Client: One loop of the target carries a tryptophan that three separate residues of the starting nanobody lean against. What is this protein, and what does the nanobody meet around that tryptophan?

Consultant: It is a DUF6303 family protein from Streptomyces, and the sequence shown may be only one domain of it. Everything said here about structure or binding is computed; none of it has been measured.

Client: These are the two chains, each numbered sequentially from its first residue, not by an antibody scheme.
Target: MNLKAHMSNRADWHLFVVLMKETRWPSHDWPDGTSIPTPAERVRVLADLGYEIEPGAEWSWIEGEPIEDWDAPVLLMASVSVRPIESGDER
Starting nanobody: QVQLQESGGGLVQAGESLRLSCAASGGTFSSYYMGWFRQAPGKEREFVASISSSGRTRYAMDFVKGRFTISRDNSKNTLYLQMNSLKPEDTAVYYCAANDLGIATTRDDFYIYWGQGTQVTVSS

Structure prediction before any mutation:
């Protein structure tokens, strides 16, 4: 069971958790003009959605293929393994 | 949300050919970076082939080279994998996958949408 969260800057920065059997995915959109969300902000957003990064997992980054317009903003995508936060379990 | 559905799998004998199809819906297929992956029992999922929106292809370098051909038909929103000279080690569930950002990659963790898979079994 290996859930993924993705984050990308197509349009504005947004993050979502991929649930292939669902029609709506937990997601968050940052406001227009926001820079790359910080690691702490990503953790906070995931927690608000009910998820946490898998222990030992790190964000992997990729940039889009070379584009014909070298002046266009770089398309970025990031991915990390996540798991649901267990309700009420802090022990 | 993009939906992907594979078809064309089945049982064949070694040396035979199969053509897999992947029908896409719920998005703009022509802009997607598309790929095929496979997973044999007890093994990790592995990259097979990918194709960009403009038709630029990549193949796993080791043993699928020259036997498999990826293609797409944007007018039919369909991705294909032509598999020739099939061998028993090609036995796996084959998955269609998409990156709707158009980002070229062989890494499965950057494909967002996945089909349910189609079984290919090659008997000796």
């Amino acid at each position: 069971m290996n859930l993924k969260a993705h984050m990308s800057n197509r349009a504005d920065w947004h993050l979502f958790v991929v649930l292939m059997k669902e029609t709506r995915w937990p997601s968050h959109d940052w406001p227009d003009g926001t820079s790359i969300p910080t690691p702490a902000e990503r953790v906070r957003v995931l927690a608000d959605l009910g998820y946490e990064i898998e222990p030992g997992a790190e964000w992997s980054w990729i940039e889009g293929e070379p584009i014909e317009d070298w002046d266009a903003p770089v398309l970025l995508m990031a991915s990390v393994s996540v798991r649901p936060i267990e309700s009420g379990d802090e022990r | 949300q993009v939906q992907l559905q594979e078809s064309g799998g089945g049982l064949v004998q070694a040396g035979e050919s199969l053509r897999l199809s992947c029908a896409a819906s719920g998005g703009t297929f022509s802009s997607y970076y598309m790929g095929w992956f496979r997973q044999a029992p007890g093994k990790e999922r592995e990259f097979v082939a990918s194709i960009s929106s403009s038709g630029r292809t990549r193949y796993a370098m080791d043993f699928v080279k020259g036997r498999f051909t990826i293609s797409r038909d944007n007018s039919k929103n369909t991705l294909y994998l032509q598999m020739n000279s099939l061998k028993p080690e090609d036995t796996a569930v084959y998955y269609c996958a998409a990156n709707d950002l158009g980002i070229a990659t062989t890494r499965d963790d950057f494909y967002i949408y996945w089909g349910q898979g189609t079984q290919v079994t090659v008997s000796s």

Consultant: The tryptophan is the target's Trp25, modelled against the binder's Gln1, Ile112 and Tyr113. Close by is a greasy patch with the target's Trp61, Ile62, Leu75 and Met77, bordered by polar and charged residues such as Lys4, Arg10, Ser60, Glu65 and Ser79. Most of the binder's contacts come from CDR3, its long third loop, especially Ile103, Phe110 and Ile112. In CDR2, Arg58 forms a salt bridge with the target's Glu65.

Client: Take aspartate 109 to glutamate, late in CDR3. The aspartate's backbone hydrogen-bonds to the target's Ser79. What does the replacement do?

Consultant: It is predicted to be very helpful, and this mutant becomes the running best. Glu109 keeps the backbone hydrogen bond and its side chain now also rests against Ser79. Elsewhere, the binder's Tyr113 gains the target's Met20, while Arg107 loses a hydrogen bond to Ser60. Glutamate has the same charge as aspartate but is longer, which probably helps it reach Ser79.

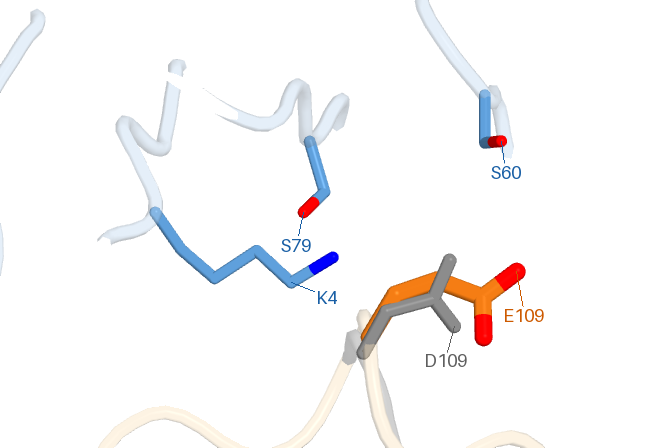
Close-up of aspartate 109 to glutamate, with the old side chain in gray, the new one in orange and the target's Lys4, Ser60 and Ser79 in blue. Here and below, any dashes link polar atoms that lie close in one sampled model; the text counts only contacts that most of the models share.

Client: With Glu109 in place, consider threonine 105 to alanine. In the middle of CDR3, the threonine only grazes the target's Ile62.

Consultant: The mutant is expected to be a far weaker binder, so Thr105 stays. The model finds no trustworthy placement for the complex, which leaves no new contacts to interpret. A light touch on Ile62 does not account for so large a drop.

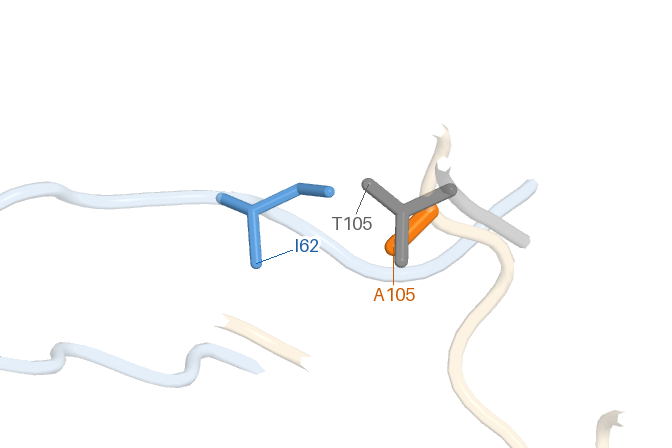
Close-up of threonine 105 to alanine, with the target's Ile62.

Client: Next, isoleucine 112 to leucine. The isoleucine sits near the end of CDR3, against the target's His6, Phe16, Trp25 and Met77.

Consultant: This is predicted to be severely harmful, and the running best is unchanged. Again the predicted complex is too uncertain to read contacts from. Leucine is as greasy as isoleucine and the same size, but branches differently, so the pocket may be sensitive to side-chain shape.

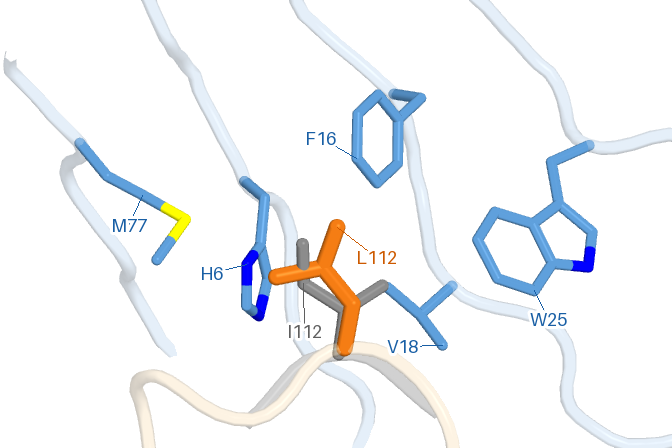
Close-up of isoleucine 112 to leucine, with the target's His6, Phe16, Val18, Trp25 and Met77.

Client: What about arginine 107 to aspartate? In the running best, that CDR3 arginine has only slight contact with the target's Ser60 and Trp61.

Consultant: A much weaker binder is expected, and Arg107 is kept. Asp107 has no lasting contact with the target. The binder's Glu109 turns to a salt bridge with the target's Lys4 and gives up its backbone hydrogen bond to Ser79, while Tyr113 loses Met20. The replacement is shorter and reverses the charge, either of which could disturb this part of the loop.

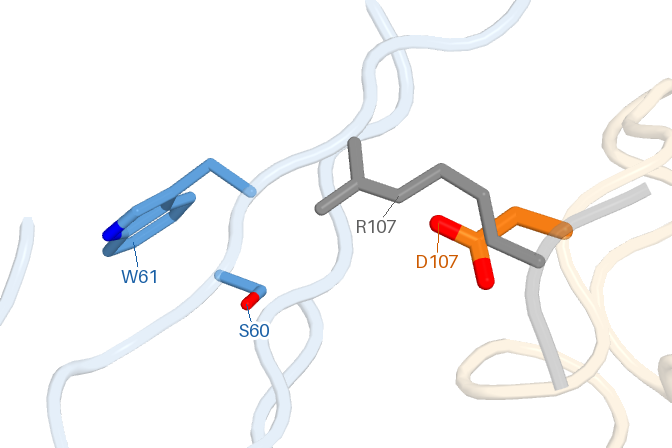
Close-up of arginine 107 to aspartate, with the target's Ser60 and Trp61.

Client: Between Phe110 and Ile112 lies Tyr111, which just brushes the target's His6. What follows from tyrosine 111 to arginine?

Consultant: The model expects binding to suffer badly, so the tyrosine remains. No dependable pose emerges. Arginine brings a positive charge where tyrosine has a neutral aromatic ring, but the tyrosine's faint contact cannot show why that matters so much.

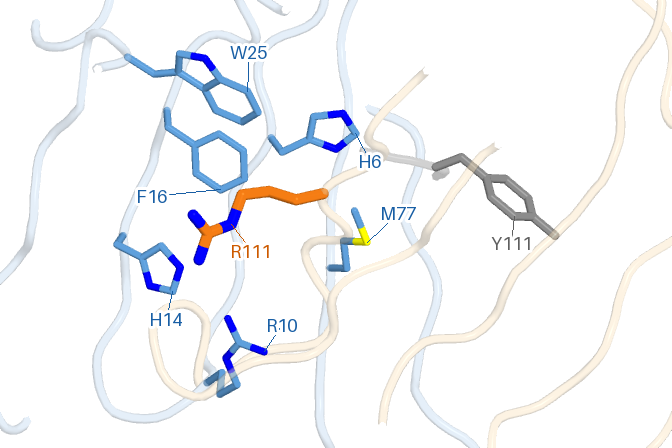
Close-up of tyrosine 111 to arginine, laid onto the earlier design's pose, with the target's His6, Arg10, His14, Phe16, Trp25 and Met77.

Client: Then tyrosine 111 to tryptophan, which keeps an aromatic ring at the same place beside His6?

Consultant: That replacement, too, is predicted to be strongly harmful, and it is not carried forward. Trp111 makes no steady contact with the target. An aromatic ring alone is evidently not sufficient in the model; tryptophan's greater bulk may be a problem, though the contacts do not prove it.

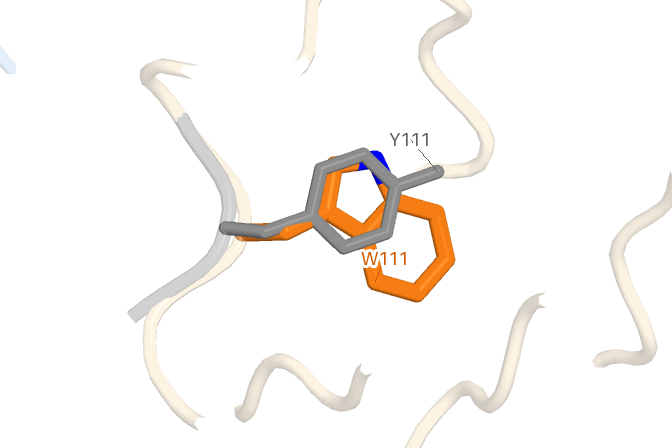
Close-up of tyrosine 111 to tryptophan, with no target residue close enough to be drawn.

Client: Isoleucine 103 to tryptophan changes a more deeply engaged position. The CDR3 isoleucine lies against the target's Ile62, Gly64, Leu75 and Met77.

Consultant: Here the mutant is expected to bind far more weakly, and Ile103 stays. Trp103 still meets Ile62 and Gly64, but exchanges Leu75 and Met77 for Glu65 and Pro66. Tyr113 also loses Met20. The likely reason is size: the large double ring seems to miss part of the greasy patch.

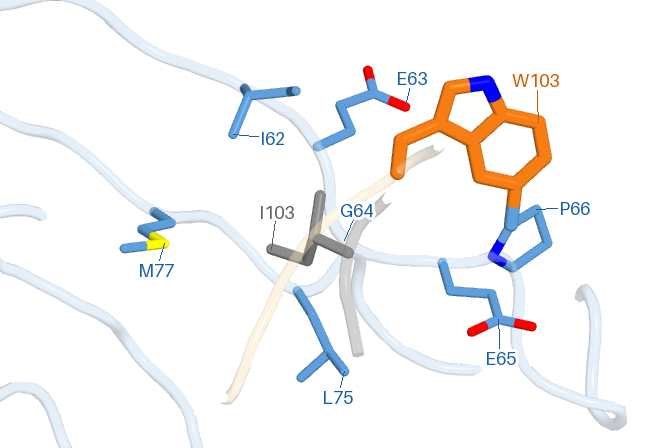
Close-up of isoleucine 103 to tryptophan, with the target's Ile62, Glu63, Gly64, Glu65, Pro66, Leu75 and Met77.

Client: Near the start of CDR3, Asp100 has a marginal contact with the target's Arg10. How does aspartate 100 to glycine fare?

Consultant: It is predicted to be harmful, though less drastically than the tryptophan at 103, and the running best keeps Asp100. Gly100 has no stable contact with the target. Removing the side chain also removes a negative charge near the positive Arg10, a plausible cause of the loss.

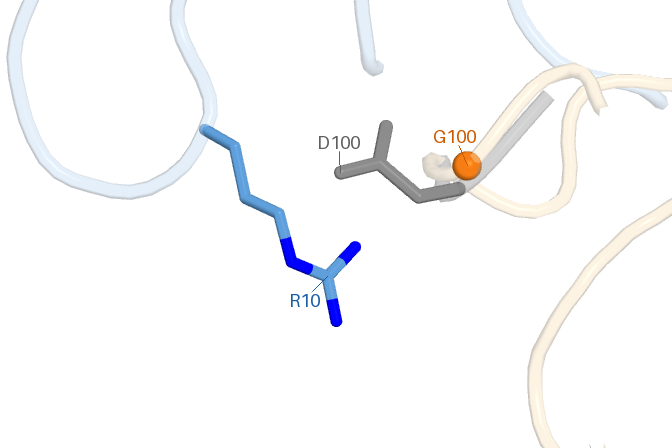
Close-up of aspartate 100 to glycine, with the target's Arg10.

Client: Back at the tyrosine beside His6, what does tyrosine 111 to leucine do?

Consultant: The prediction is a weaker binder, so tyrosine is retained. Leu111 touches His6 as lightly as the tyrosine did. With the visible contact unchanged, the contacts offer no explanation for the loss.

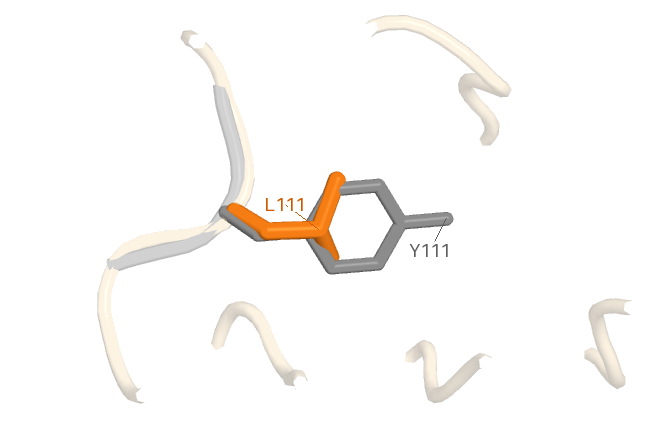
Close-up of tyrosine 111 to leucine, with no target residue close enough to be drawn.

Client: And threonine 105 to isoleucine? It puts a larger, greasier side chain next to the target's Ile62, which the threonine barely meets.

Consultant: Binding is expected to be much weaker, and Thr105 survives again. Ile105 gains nothing firm on Ile62, and Tyr113 drops its contact with Met20. Greasiness might have been expected to suit Ile62, but the model does not bear that out, and the contacts do not say why.

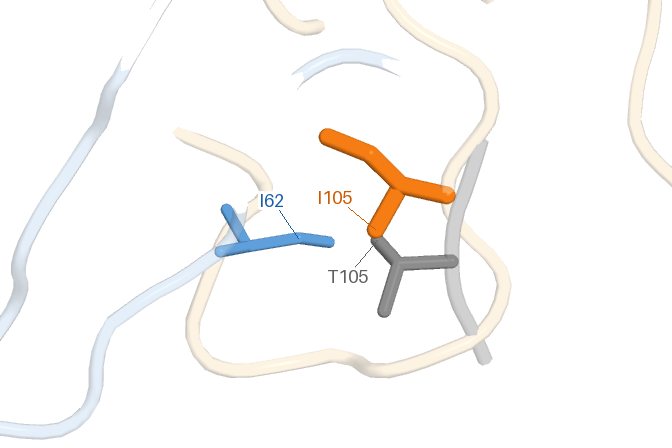
Close-up of threonine 105 to isoleucine, with the target's Ile62.

Client: Phe110 spans the target's Ser60, Trp61, Ile62, Met77, Ala78 and Ser79. Suppose phenylalanine 110 to leucine.

Consultant: This mutant is predicted to be far weaker, so Phe110 is kept. The complex has no reliable modelled arrangement. Leucine stays greasy but lacks the broad aromatic ring, which is probably needed to cover so wide a surface.

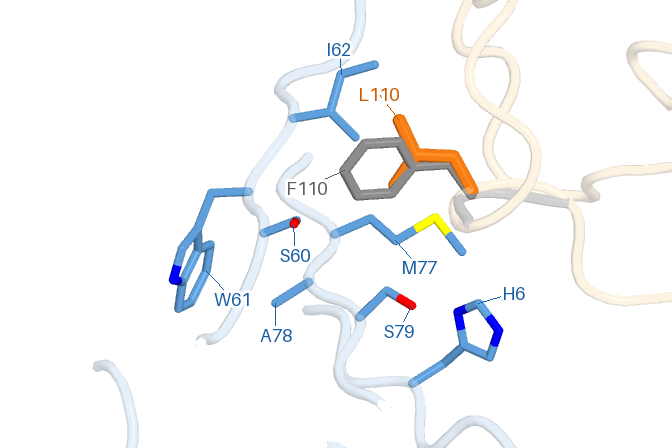
Close-up of phenylalanine 110 to leucine, laid onto the earlier design's pose, with the target's His6, Ser60, Trp61, Ile62, Met77, Ala78 and Ser79.

Client: Now isoleucine 103 to threonine, where the isoleucine meets Ile62, Gly64, Leu75 and Met77.

Consultant: A weaker binder is expected, and the isoleucine remains. Thr103 holds on to Met77 alone. Some polar contacts appear: the binder's Gly102 pairs backbone to backbone with Glu65, and Glu109 reaches Ser60. Yet Leu101 leaves Arg10, and both Phe110 and Ile112 leave Met77. Threonine is more polar than isoleucine, a likely poor match for this greasy surface.

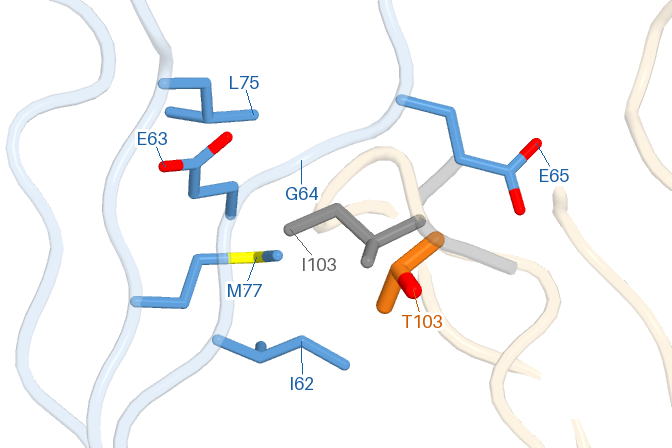
Close-up of isoleucine 103 to threonine, with the target's Ile62, Glu63, Gly64, Glu65, Leu75 and Met77.

Client: The same position again: isoleucine 103 to phenylalanine, replacing the same four contacts.

Consultant: This one is predicted to be helpful. The mutant becomes the running best, carrying Phe103 together with Glu109. Phe103 keeps all four contacts and adds the target's Glu63 and Leu76. Nearby, the binder's Arg56 forms a salt bridge with Glu65, and Ala104 also meets Glu65. Phenylalanine is larger than isoleucine but smaller than tryptophan, which seems to let it cover more of the patch without leaving it.

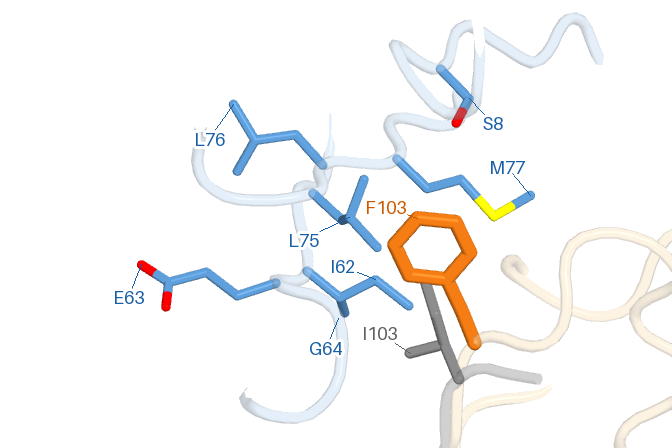
Close-up of isoleucine 103 to phenylalanine, with the target's Ser8, Ile62, Glu63, Gly64, Leu75, Leu76 and Met77.

Client: Does the position against His6, Phe16, Trp25 and Met77 accept a ring as well, through isoleucine 112 to phenylalanine?

Consultant: By prediction it does not: the replacement is severely harmful, and Ile112 stays. Phe112 retains His6, Phe16 and Met77 but trades Trp25 for Val18. The neighbouring Trp114 takes up Met20 as Tyr113 lets it go. The bulkier ring probably fits poorly beside Trp25.

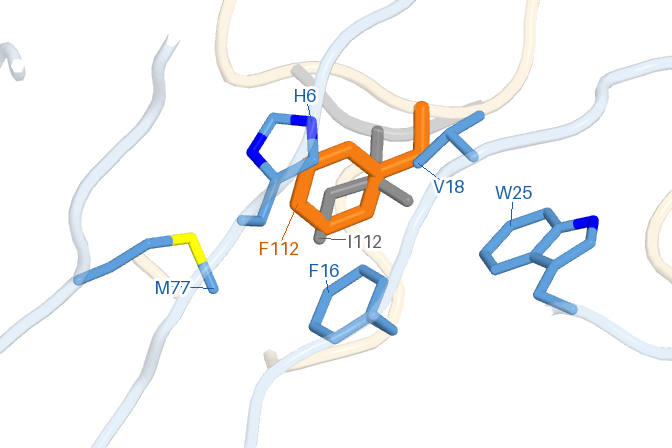
Close-up of isoleucine 112 to phenylalanine, with the target's His6, Phe16, Val18, Trp25 and Met77.

Client: With Phe103 now present, phenylalanine 110 to leucine deserves a second look. Phe110 still covers Ser60 through Ile62 and Met77 through Ser79.

Consultant: The new background does not rescue it. A far weaker binder is expected once more, again without a credible pose, and Phe110 is retained. The lost aromatic ring remains the simplest explanation.

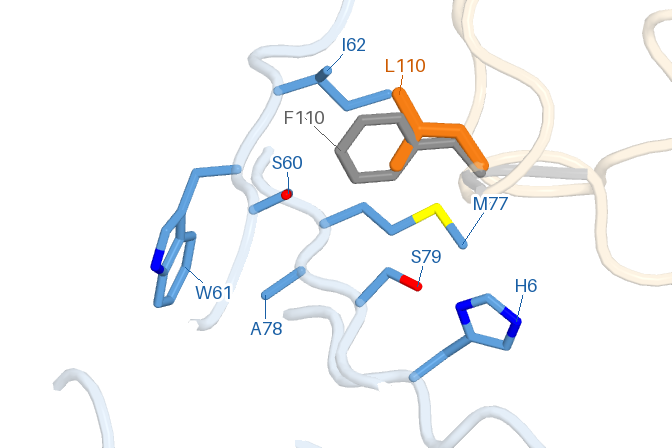
Close-up of phenylalanine 110 to leucine, laid onto the earlier design's pose, with the target's His6, Ser60, Trp61, Ile62, Met77, Ala78 and Ser79.

Client: Arginine 107 to lysine keeps the positive charge. The arginine now has faint contact with Ser60, Trp61 and Ile62.

Consultant: It is still predicted to be harmful, and the running best keeps arginine. Lys107 finds no durable contact, although Glu109 gains a hydrogen bond to Ser60. Positive charge by itself is therefore not enough; arginine's larger head group may matter.

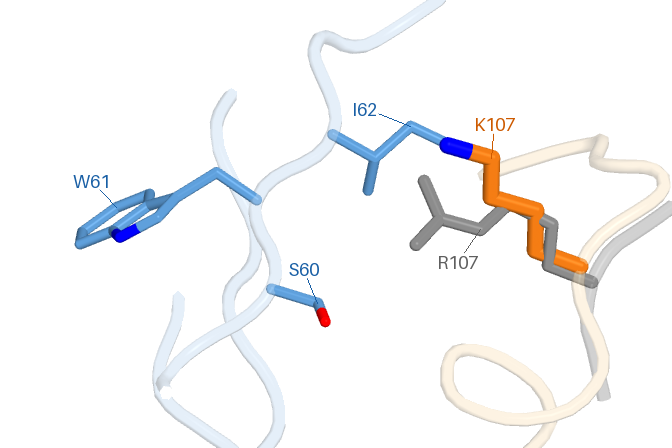
Close-up of arginine 107 to lysine, with the target's Ser60, Trp61 and Ile62.

Client: What of phenylalanine 110 to threonine, at that same broad contact running from Ser60 to Ser79?

Consultant: The mutant is expected to be much the weaker binder, and the phenylalanine holds its place. No pose can be relied upon. Threonine is small and more polar, so it likely cannot replace a greasy aromatic ring here.

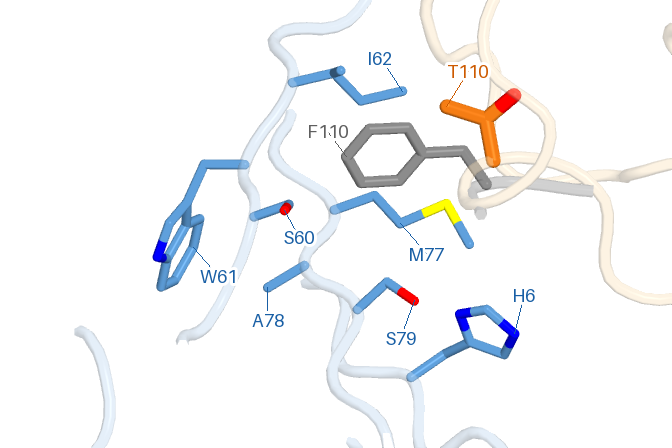
Close-up of phenylalanine 110 to threonine, laid onto the earlier design's pose, with the target's His6, Ser60, Trp61, Ile62, Met77, Ala78 and Ser79.

Client: Asn99, at the start of CDR3, just reaches the target's Met77. What does asparagine 99 to leucine change?

Consultant: A stronger binder is expected, and Leu99 joins Phe103 and Glu109 in the running best. Leu99 itself still touches Met77 only lightly. Around it, Asp100 forms a salt bridge with Arg10, Gly102 pairs backbone to backbone with Glu65, and Thr105 settles against Ile62. In exchange, Leu101 and Ile112 leave Met77, and Phe110 leaves Ala78. Greasy leucine suits Met77 better than polar asparagine does, but the gain may owe more to the neighbours' shifts.

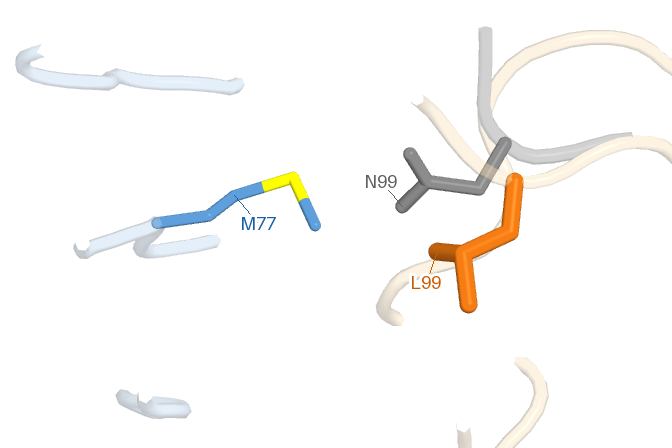
Close-up of asparagine 99 to leucine, with the target's Met77.

Client: Which design stands as the overall best?

Consultant: The one with all three retained replacements: asparagine 99 to leucine, isoleucine 103 to phenylalanine and aspartate 109 to glutamate. It is predicted to be a far stronger binder than the start, with a confidently modelled interface.
Final nanobody: QVQLQESGGGLVQAGESLRLSCAASGGTFSSYYMGWFRQAPGKEREFVASISSSGRTRYAMDFVKGRFTISRDNSKNTLYLQMNSLKPEDTAVYYCAALDLGFATTRDEFYIYWGQGTQVTVSS

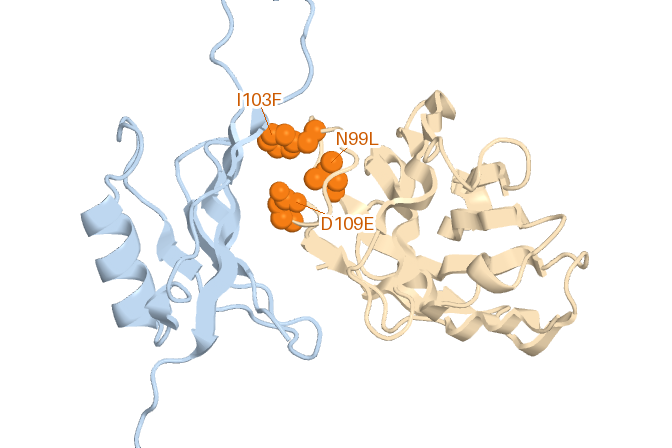
The whole final complex, with the target in pale blue, the binder in pale orange and the side chains that differ from the start as orange spheres.

Client: So what does this target want from a binder?

Consultant: The predictions favor a greasy CDR3 core with specific shapes. Position 103 wants phenylalanine over the target's Ile62, Leu75 and Met77; isoleucine is second best, threonine too polar and tryptophan apparently too large. Position 110 wants phenylalanine across Trp61, Ile62 and Met77, since neither leucine nor threonine replaces it. Position 112 wants isoleucine beside His6, Phe16 and Trp25, as even leucine and phenylalanine fail.

Around that core, the predictions favor glutamate at 109 near Ser79, aspartate at 100 facing Arg10, and arginine at 107, where neither lysine nor aspartate serves. Leucine is favored over asparagine at 99, though its own contact is slight.

Client: And what is best avoided?

Consultant: Treating a light contact as a free position. Thr105 and Tyr111 touch little in most of these models, yet every replacement tried there is predicted to be harmful, for reasons the contacts leave open. Nor is more grease or more bulk a safe rule: phenylalanine helps at 103 and hurts at 112. The predictions favor matching size and shape position by position, and keeping the charged residues that face Arg10 and Glu65.